Interviewer: What chemical problem does this site on Brevibacillus pectate lyase pose?

Designer: A binder has to cover a face of beta strands where aromatic rings lie among small polar and acidic side chains, burying the rings without leaving the polar groups unpartnered. All structures and outcomes here are computed, so experiments might show something different.

Interviewer: The target sequence is MKSISKLAVLSATLSITLLTANASANSISGTGEDYEIVAKGSSVHVKGNSGFVSAFTEGEGSDLNRVRVESIIYVNGQKQSPTLVGSGTSYASVDYDANPTRLTSLRISSTHFAYNKVNEYKRSTSSDQWP

The starting minibinder, 94 residues long, is QTLAERIAARGFNARRAADIPDPNNAVVELPDGLTRIHVRARQGKAVASVRSKDKDIPVFQITMPFDGNLDDLVDALRAVERDPRAVSEAMHAQ

The predicted pose of the binder on its target:
Amino acid sequence: MKSISKLAVLSATLSITLLTANASANSISGTGEDYEIVAKGSSVHVKGNSGFVSAFTEGEGSDLNRVRVESIIYVNGQKQSPTLVGSGTSYASVDYDANPTRLTSLRISSTHFAYNKVNEYKRSTSSDQWP
Amino acid sequence: QTLAERIAARGFNARRAADIPDPNNAVVELPDGLTRIHVRARQGKAVASVRSKDKDIPVFQITMPFDGNLDDLVDALRAVERDPRAVSEAMHAQ
């Protein structure tokens, strides 16, 4: 039986050389798991009867291909159409102005995405509301 | 002159994000090497989305009126540069 330490050292040396070549082949742009949503947020801002809503997604990683945010806005409890969509390579955002005659509530519900080049994704959510 | 160029003229490391078509954006990298701010201006408002690599500082957004004058935006950026934790706490209290 070969010594584990000798086999591990030999395998690590050969694996570093082969893994570097294989990692280079496997790391050909955007196919791996090194991509994350590193920041996300949703916010509402109200002054009088004027409302402003925004959301964003920021992604990072050597395999990151793009990011997206999808936001549903509710003004006085009524869902607004269409769902807002923002996209970008590493940063995506949406903005919305709500100017009803009388503003009594404002809510945003957002879904955030980061994708690699083979359209695998990671997803999370954020929300905010007033009052 | 683009929003990023105007912010850079005020002494920030600011650039237009190449992957965002709208010219009314800027990415500001603060000197601490930890804080990135995405700024956009639309519809009479500016929004600054602040992310820090310091895990103890939650992501936050600053929204302000914007009529083309940069002074209030620059003041906000300098406040974040000076103490991003304090600004994060103040934004959370709102």

Binder Arg51, on strand 3, lies against target Val38 and Ala39 and forms a salt bridge with Glu60. How would arginine 51 to glutamate change engagement?

Designer: It greatly weakens predicted engagement, and no reliable pose emerges. The new carboxylate is probably repelled by target Glu58 and Glu60. The starting design remains the incumbent, our best so far.

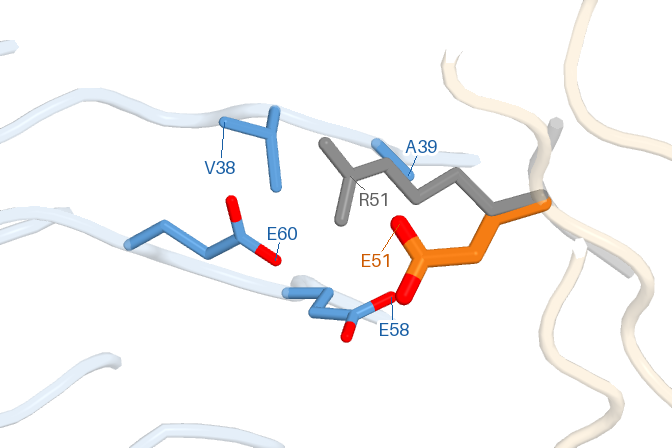
Arginine 51 to glutamate, overlaid on the earlier pose, with the old side chain gray, the new one orange, and target Val38, Ala39, Glu58 and Glu60 blue. These views use one predicted model apiece and draw its polar contacts as dashes; a bond that most other predictions lack is treated as absent in the text.

Interviewer: Binder Lys45, also on strand 3, touches target Phe52. Is the lysine 45 to tyrosine design predicted to bind more strongly?

Designer: Yes, much more strongly, and it becomes the incumbent. Tyrosine meets both target His45 and Phe52. That ring packing seems to outweigh two losses: binder His38's hydrogen bond to target Glu58, and binder Arg42's salt bridge to target Asp95.

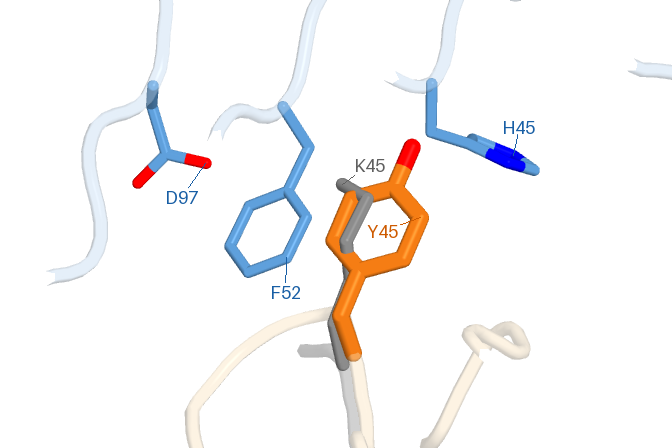
Lysine 45 to tyrosine, with target His45, Phe52 and Asp97.

Interviewer: On strand 4, binder Thr63 rests on those same two rings. After threonine 63 to isoleucine, does the binder attach better?

Designer: Yes, it is predicted to attach better, and the mutation is kept. Isoleucine retains both contacts and adds target Ser43, while binder Arg40 and Val47 pick up target Ser54. A larger nonpolar side chain likely fills this patch more completely.

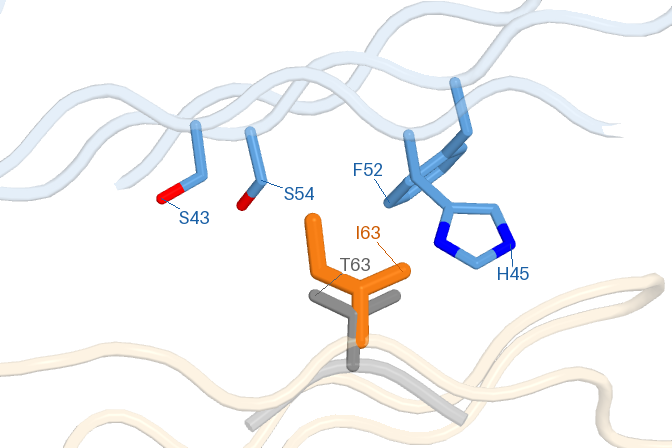
Threonine 63 to isoleucine, with target Ser43, His45, Phe52 and Ser54.

Interviewer: Binder Arg42, on strand 2, now touches target Phe52 and Asp95 and pairs with Asp97. Binder Val47, on strand 3, touches target Phe52 and Ser54. Should arginine 42 to valine with valine 47 to methionine go into affinity maturation?

Designer: They are optional; predicted binding is about the same, so the incumbent stays. Both new residues contact only target Phe52, and binder Arg40 loses its hydrogen bond to target Tyr91. The two mutations' effects cannot be separated here.

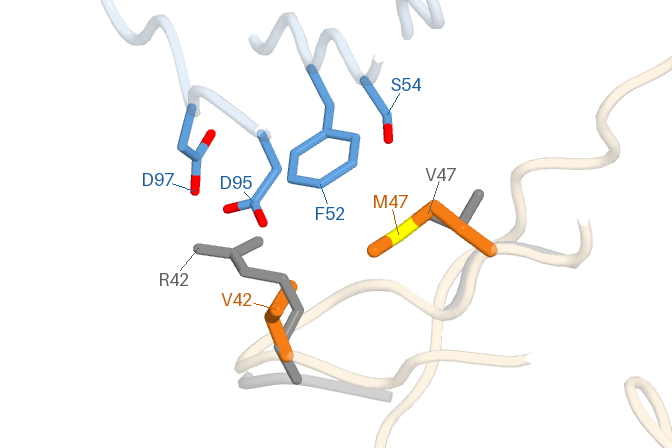
Arginine 42 to valine and valine 47 to methionine, with target Phe52, Ser54, Asp95 and Asp97.

Interviewer: Binder Val59 sits in a loop against target Ala39 and Phe56. What is the effect of valine 59 to isoleucine?

Designer: Negative, in the prediction, so valine stays. Isoleucine has the same partners, and the contacts don't explain the drop.

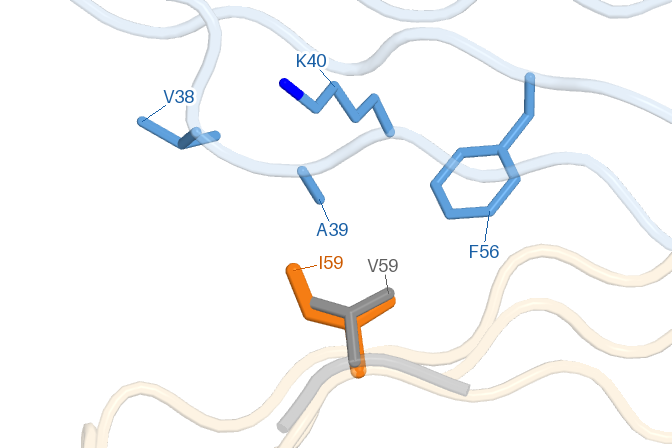
Valine 59 to isoleucine, with target Ala39 and Phe56.

Interviewer: Binder Tyr45 spans target His45 and Phe52. How would tyrosine 45 to asparagine change engagement?

Designer: It weakens modelled engagement and is dropped. Asparagine keeps target Phe52 but loses His45, presumably being too small to cover both.

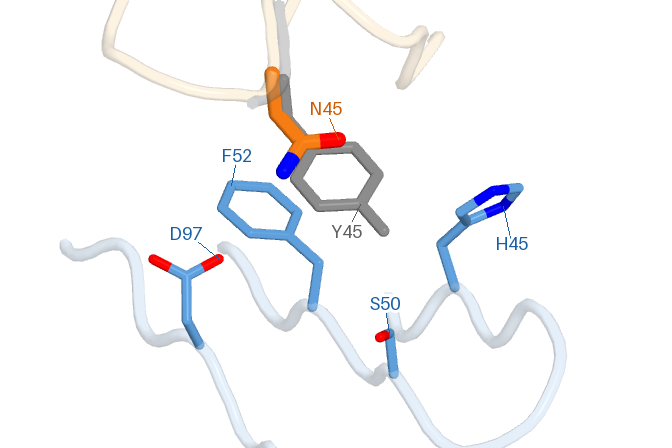
Tyrosine 45 to asparagine, with target His45 and Phe52.

Interviewer: Binder Gln61, on strand 4, hydrogen-bonds to target Ser43 and the Ser54 backbone, and leans on Phe56. Is glutamine 61 to histidine predicted to bind more strongly?

Designer: No, it is expected to bind far more weakly, so glutamine stays. Histidine touches target Ser43 and Phe56 but makes neither hydrogen bond, and binder Val47 loses target Ser54. The rigid ring may fit this spot poorly.

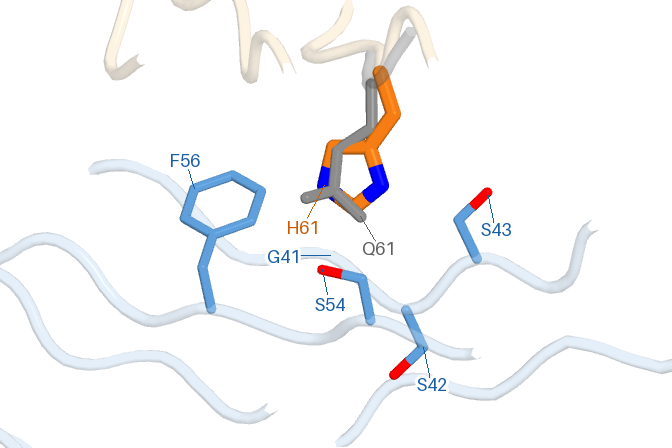
Glutamine 61 to histidine, with target Ser43, Ser54 and Phe56.

Interviewer: In the incumbent, binder Arg51 pairs with both target Glu58 and Glu60, besides touching Val38 and Ala39. After arginine 51 to alanine, does the binder attach better?

Designer: No, it is predicted to attach less well, and arginine is retained. Alanine only grazes target Ala39 and Glu58, and the pose shifts. Both reach and positive charge seem useful here.

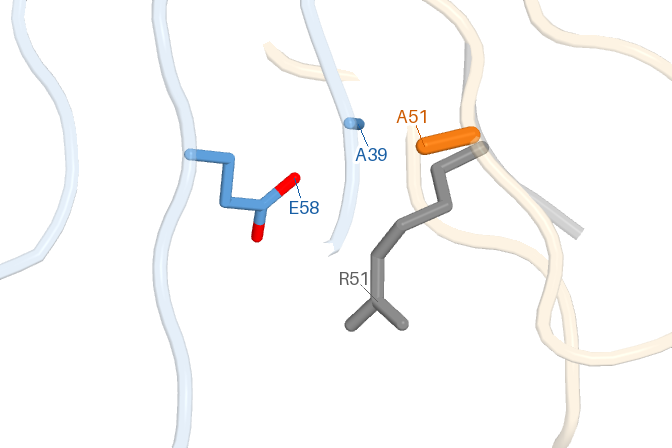
Arginine 51 to alanine, with the old binder overlaid on the new pose beside target Ala39 and Glu58.

Interviewer: Binder Arg42 still touches target Phe52 and Asp95 and pairs with Asp97. Should arginine 42 to tryptophan go forward?

Designer: No; it severely undermines predicted binding. Tryptophan contacts target Phe52, Asp95, Tyr96 and Asp97, but the salt bridge is gone. Its bulk may shield the aspartates from water without offering a countercharge.

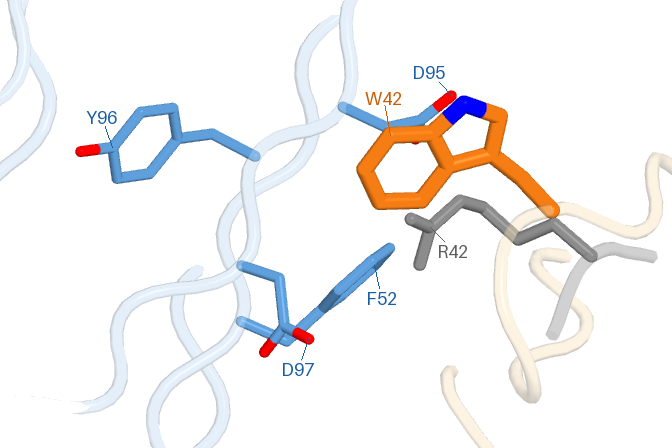
Arginine 42 to tryptophan, with target Phe52, Asp95, Tyr96 and Asp97.

Interviewer: Binder His38, on strand 2, rests on target Tyr91, and binder Val47 on target Phe52 and Ser54. What is the effect of histidine 38 to tyrosine with valine 47 to leucine?

Designer: Strongly negative for computed binding, so neither is kept. The tyrosine holds target Tyr91 and hydrogen-bonds to Glu58, but the leucine loses target Ser54. Binder Arg40 also gives up its bond to target Tyr91 and its packing against Ser93. Either larger side chain could be crowding the interface.

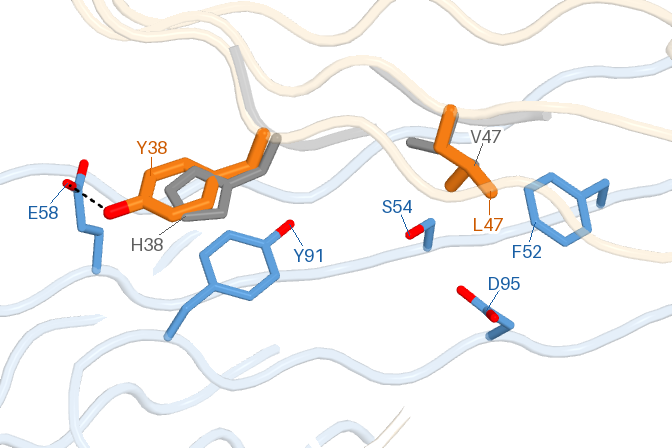
Histidine 38 to tyrosine and valine 47 to leucine, with target Phe52, Ser54, Glu58 and Tyr91.

Interviewer: How would tyrosine 45 to arginine, replacing the ring against target His45 and Phe52, change engagement?

Designer: It weakens predicted engagement, so tyrosine stays. Arginine keeps target Phe52, hydrogen-bonds to Ser50 and pairs with Asp97, yet loses His45. Binder Arg40's bond to target Ser93 and binder Val47's contact with target Ser54 also disappear. The new polar contacts apparently cannot replace the ring's packing.

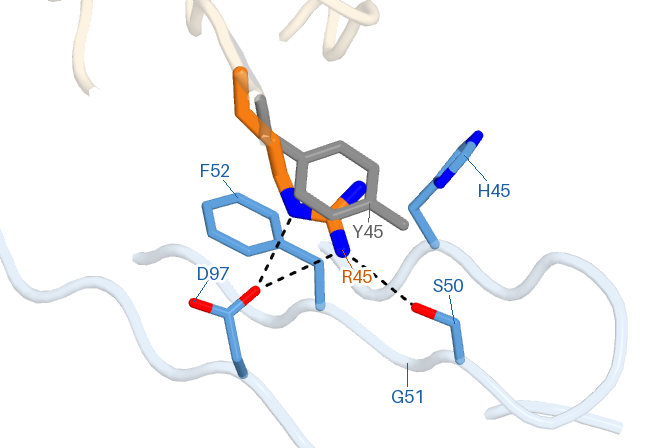
Tyrosine 45 to arginine, with target His45, Ser50, Phe52 and Asp97.

Interviewer: Is glutamine 61 to lysine, replacing the amide bonded to target Ser43 and Ser54, predicted to bind more strongly?

Designer: No, far more weakly, and it is discarded. No dependable pose is found, perhaps because lysine would bury a charge with no acidic partner.

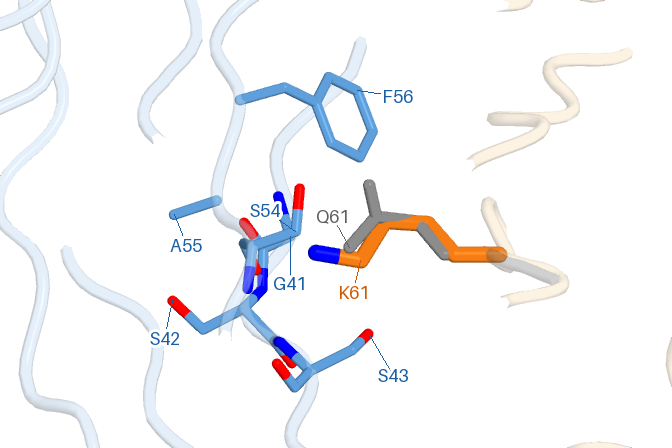
Glutamine 61 to lysine, overlaid on the earlier pose, with target Ser43, Ser54 and Phe56.

Interviewer: Binder Asn25, on strand 1, has no lasting target contact, while binder Arg42 meets target Phe52, Asp95 and Asp97. After asparagine 25 to histidine with arginine 42 to valine, does the binder attach better?

Designer: Yes, it is predicted to attach far better, making this the incumbent. The histidine reaches target Tyr91, the valine lies against target Asp95, and binder Gln43 gains target Phe52. Binder Arg40 loses its bond to target Tyr91 and its packing against Ser93, and the salt bridges from binder positions 42 and 51 to target Asp97 and Glu58 go. The added packing may compensate, but neither mutation appears alone, so the credit belongs to the pair.

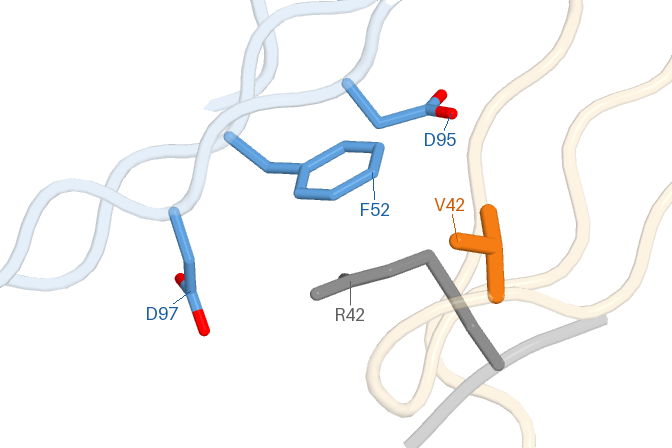
Arginine 42 to valine, with target Phe52, Asp95 and Asp97.

Interviewer: Binder Gln61 still bonds to target Ser43 and Ser54 and touches Phe56. Should glutamine 61 to threonine go into affinity maturation?

Designer: It is optional; modelled binding hardly changes, and the incumbent stands. Threonine merely touches target Ser43, without either hydrogen bond. That suggests the bonds are dispensable, and that histidine and lysine suffer more from shape or charge.

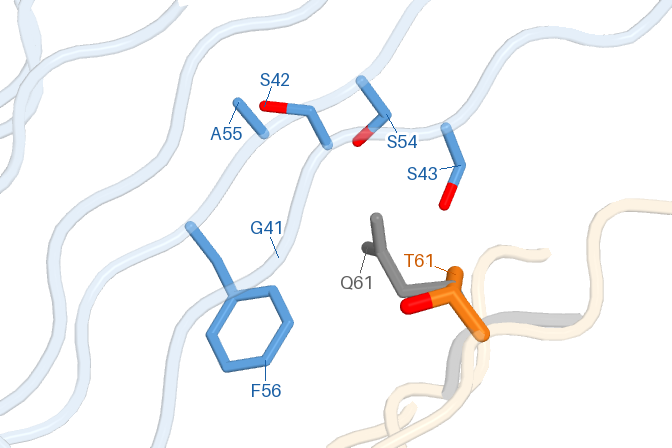
Glutamine 61 to threonine, with target Ser43, Ser54 and Phe56.

Interviewer: Binder Tyr45 covers target His45 and Phe52, and binder Val47 touches the latter. What is the effect of tyrosine 45 to methionine with valine 47 to proline?

Designer: Sharply negative, as predicted, and both are dropped. The binder sits differently, with methionine on target Phe52 and proline just brushing target His45. Proline lacks a backbone amide hydrogen and may distort strand 3, though losing the aromatic ring could also matter.

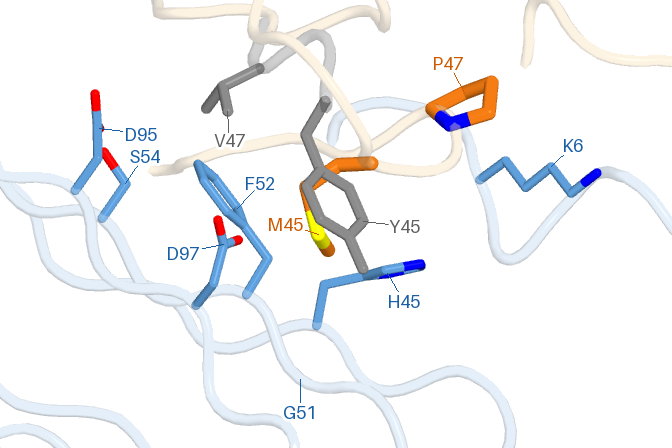
Tyrosine 45 to methionine and valine 47 to proline, with target His45 and Phe52.

Interviewer: Binder Arg85, on helix 3, makes no consistent target contact. How would arginine 85 to serine change engagement?

Designer: It leaves predicted engagement essentially unchanged, probably because serine finds no regular partner either. The incumbent stays.

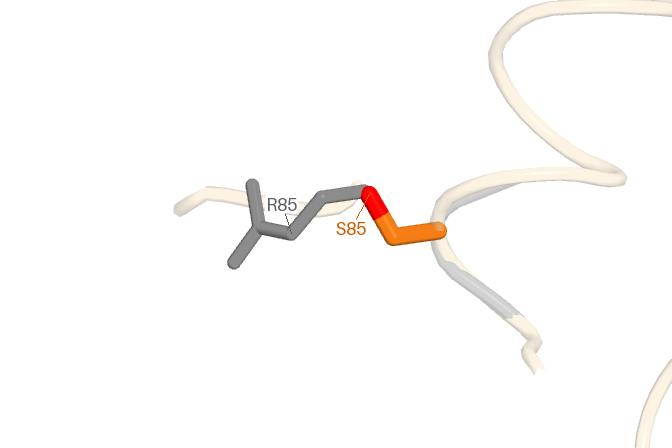
Arginine 85 to serine, with no target residue near enough to draw.

Interviewer: Which design is best overall?

Designer: The one combining lysine 45 to tyrosine, threonine 63 to isoleucine, asparagine 25 to histidine and arginine 42 to valine. Its predicted binding is far better than the start's, and its interface is modelled with confidence.

Its sequence is QTLAERIAARGFNARRAADIPDPNHAVVELPDGLTRIHVRAVQGYAVASVRSKDKDIPVFQIIMPFDGNLDDLVDALRAVERDPRAVSEAMHAQ

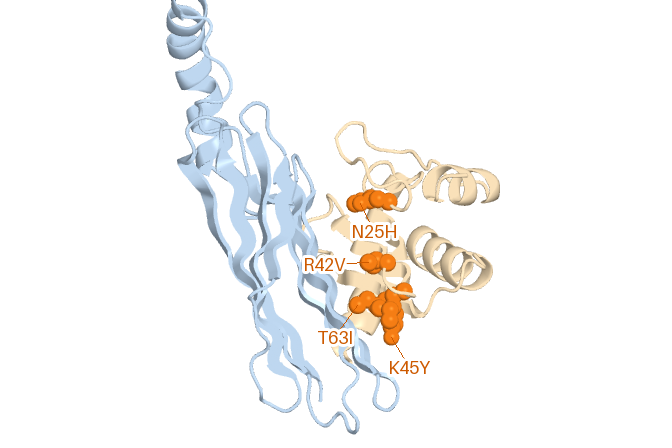
The final complex, with the target pale blue, the binder pale orange and side chains that differ from the start as orange spheres.

Interviewer: What does this target want from a binder?

Designer: The predictions favor covering target His45 and Phe52 with an aromatic ring at binder position 45 and a nonpolar isoleucine at 63. They also favor binder His25 and Val42 together, against target Tyr91 and Asp95, and a long, positive side chain at binder position 51 beside target Glu60. Binder Arg36 and Arg40 pair with target acids too, though neither is varied here.

On the binder, position 61 suits neutral, polar glutamine or threonine, and 59 prefers valine to isoleucine. Valine is the cautious choice at 47, where replacements appear only alongside other mutations. The predictions argue against removing or reversing the charge at 51, giving up the ring at 45, or placing tryptophan at 42 or histidine or lysine at 61.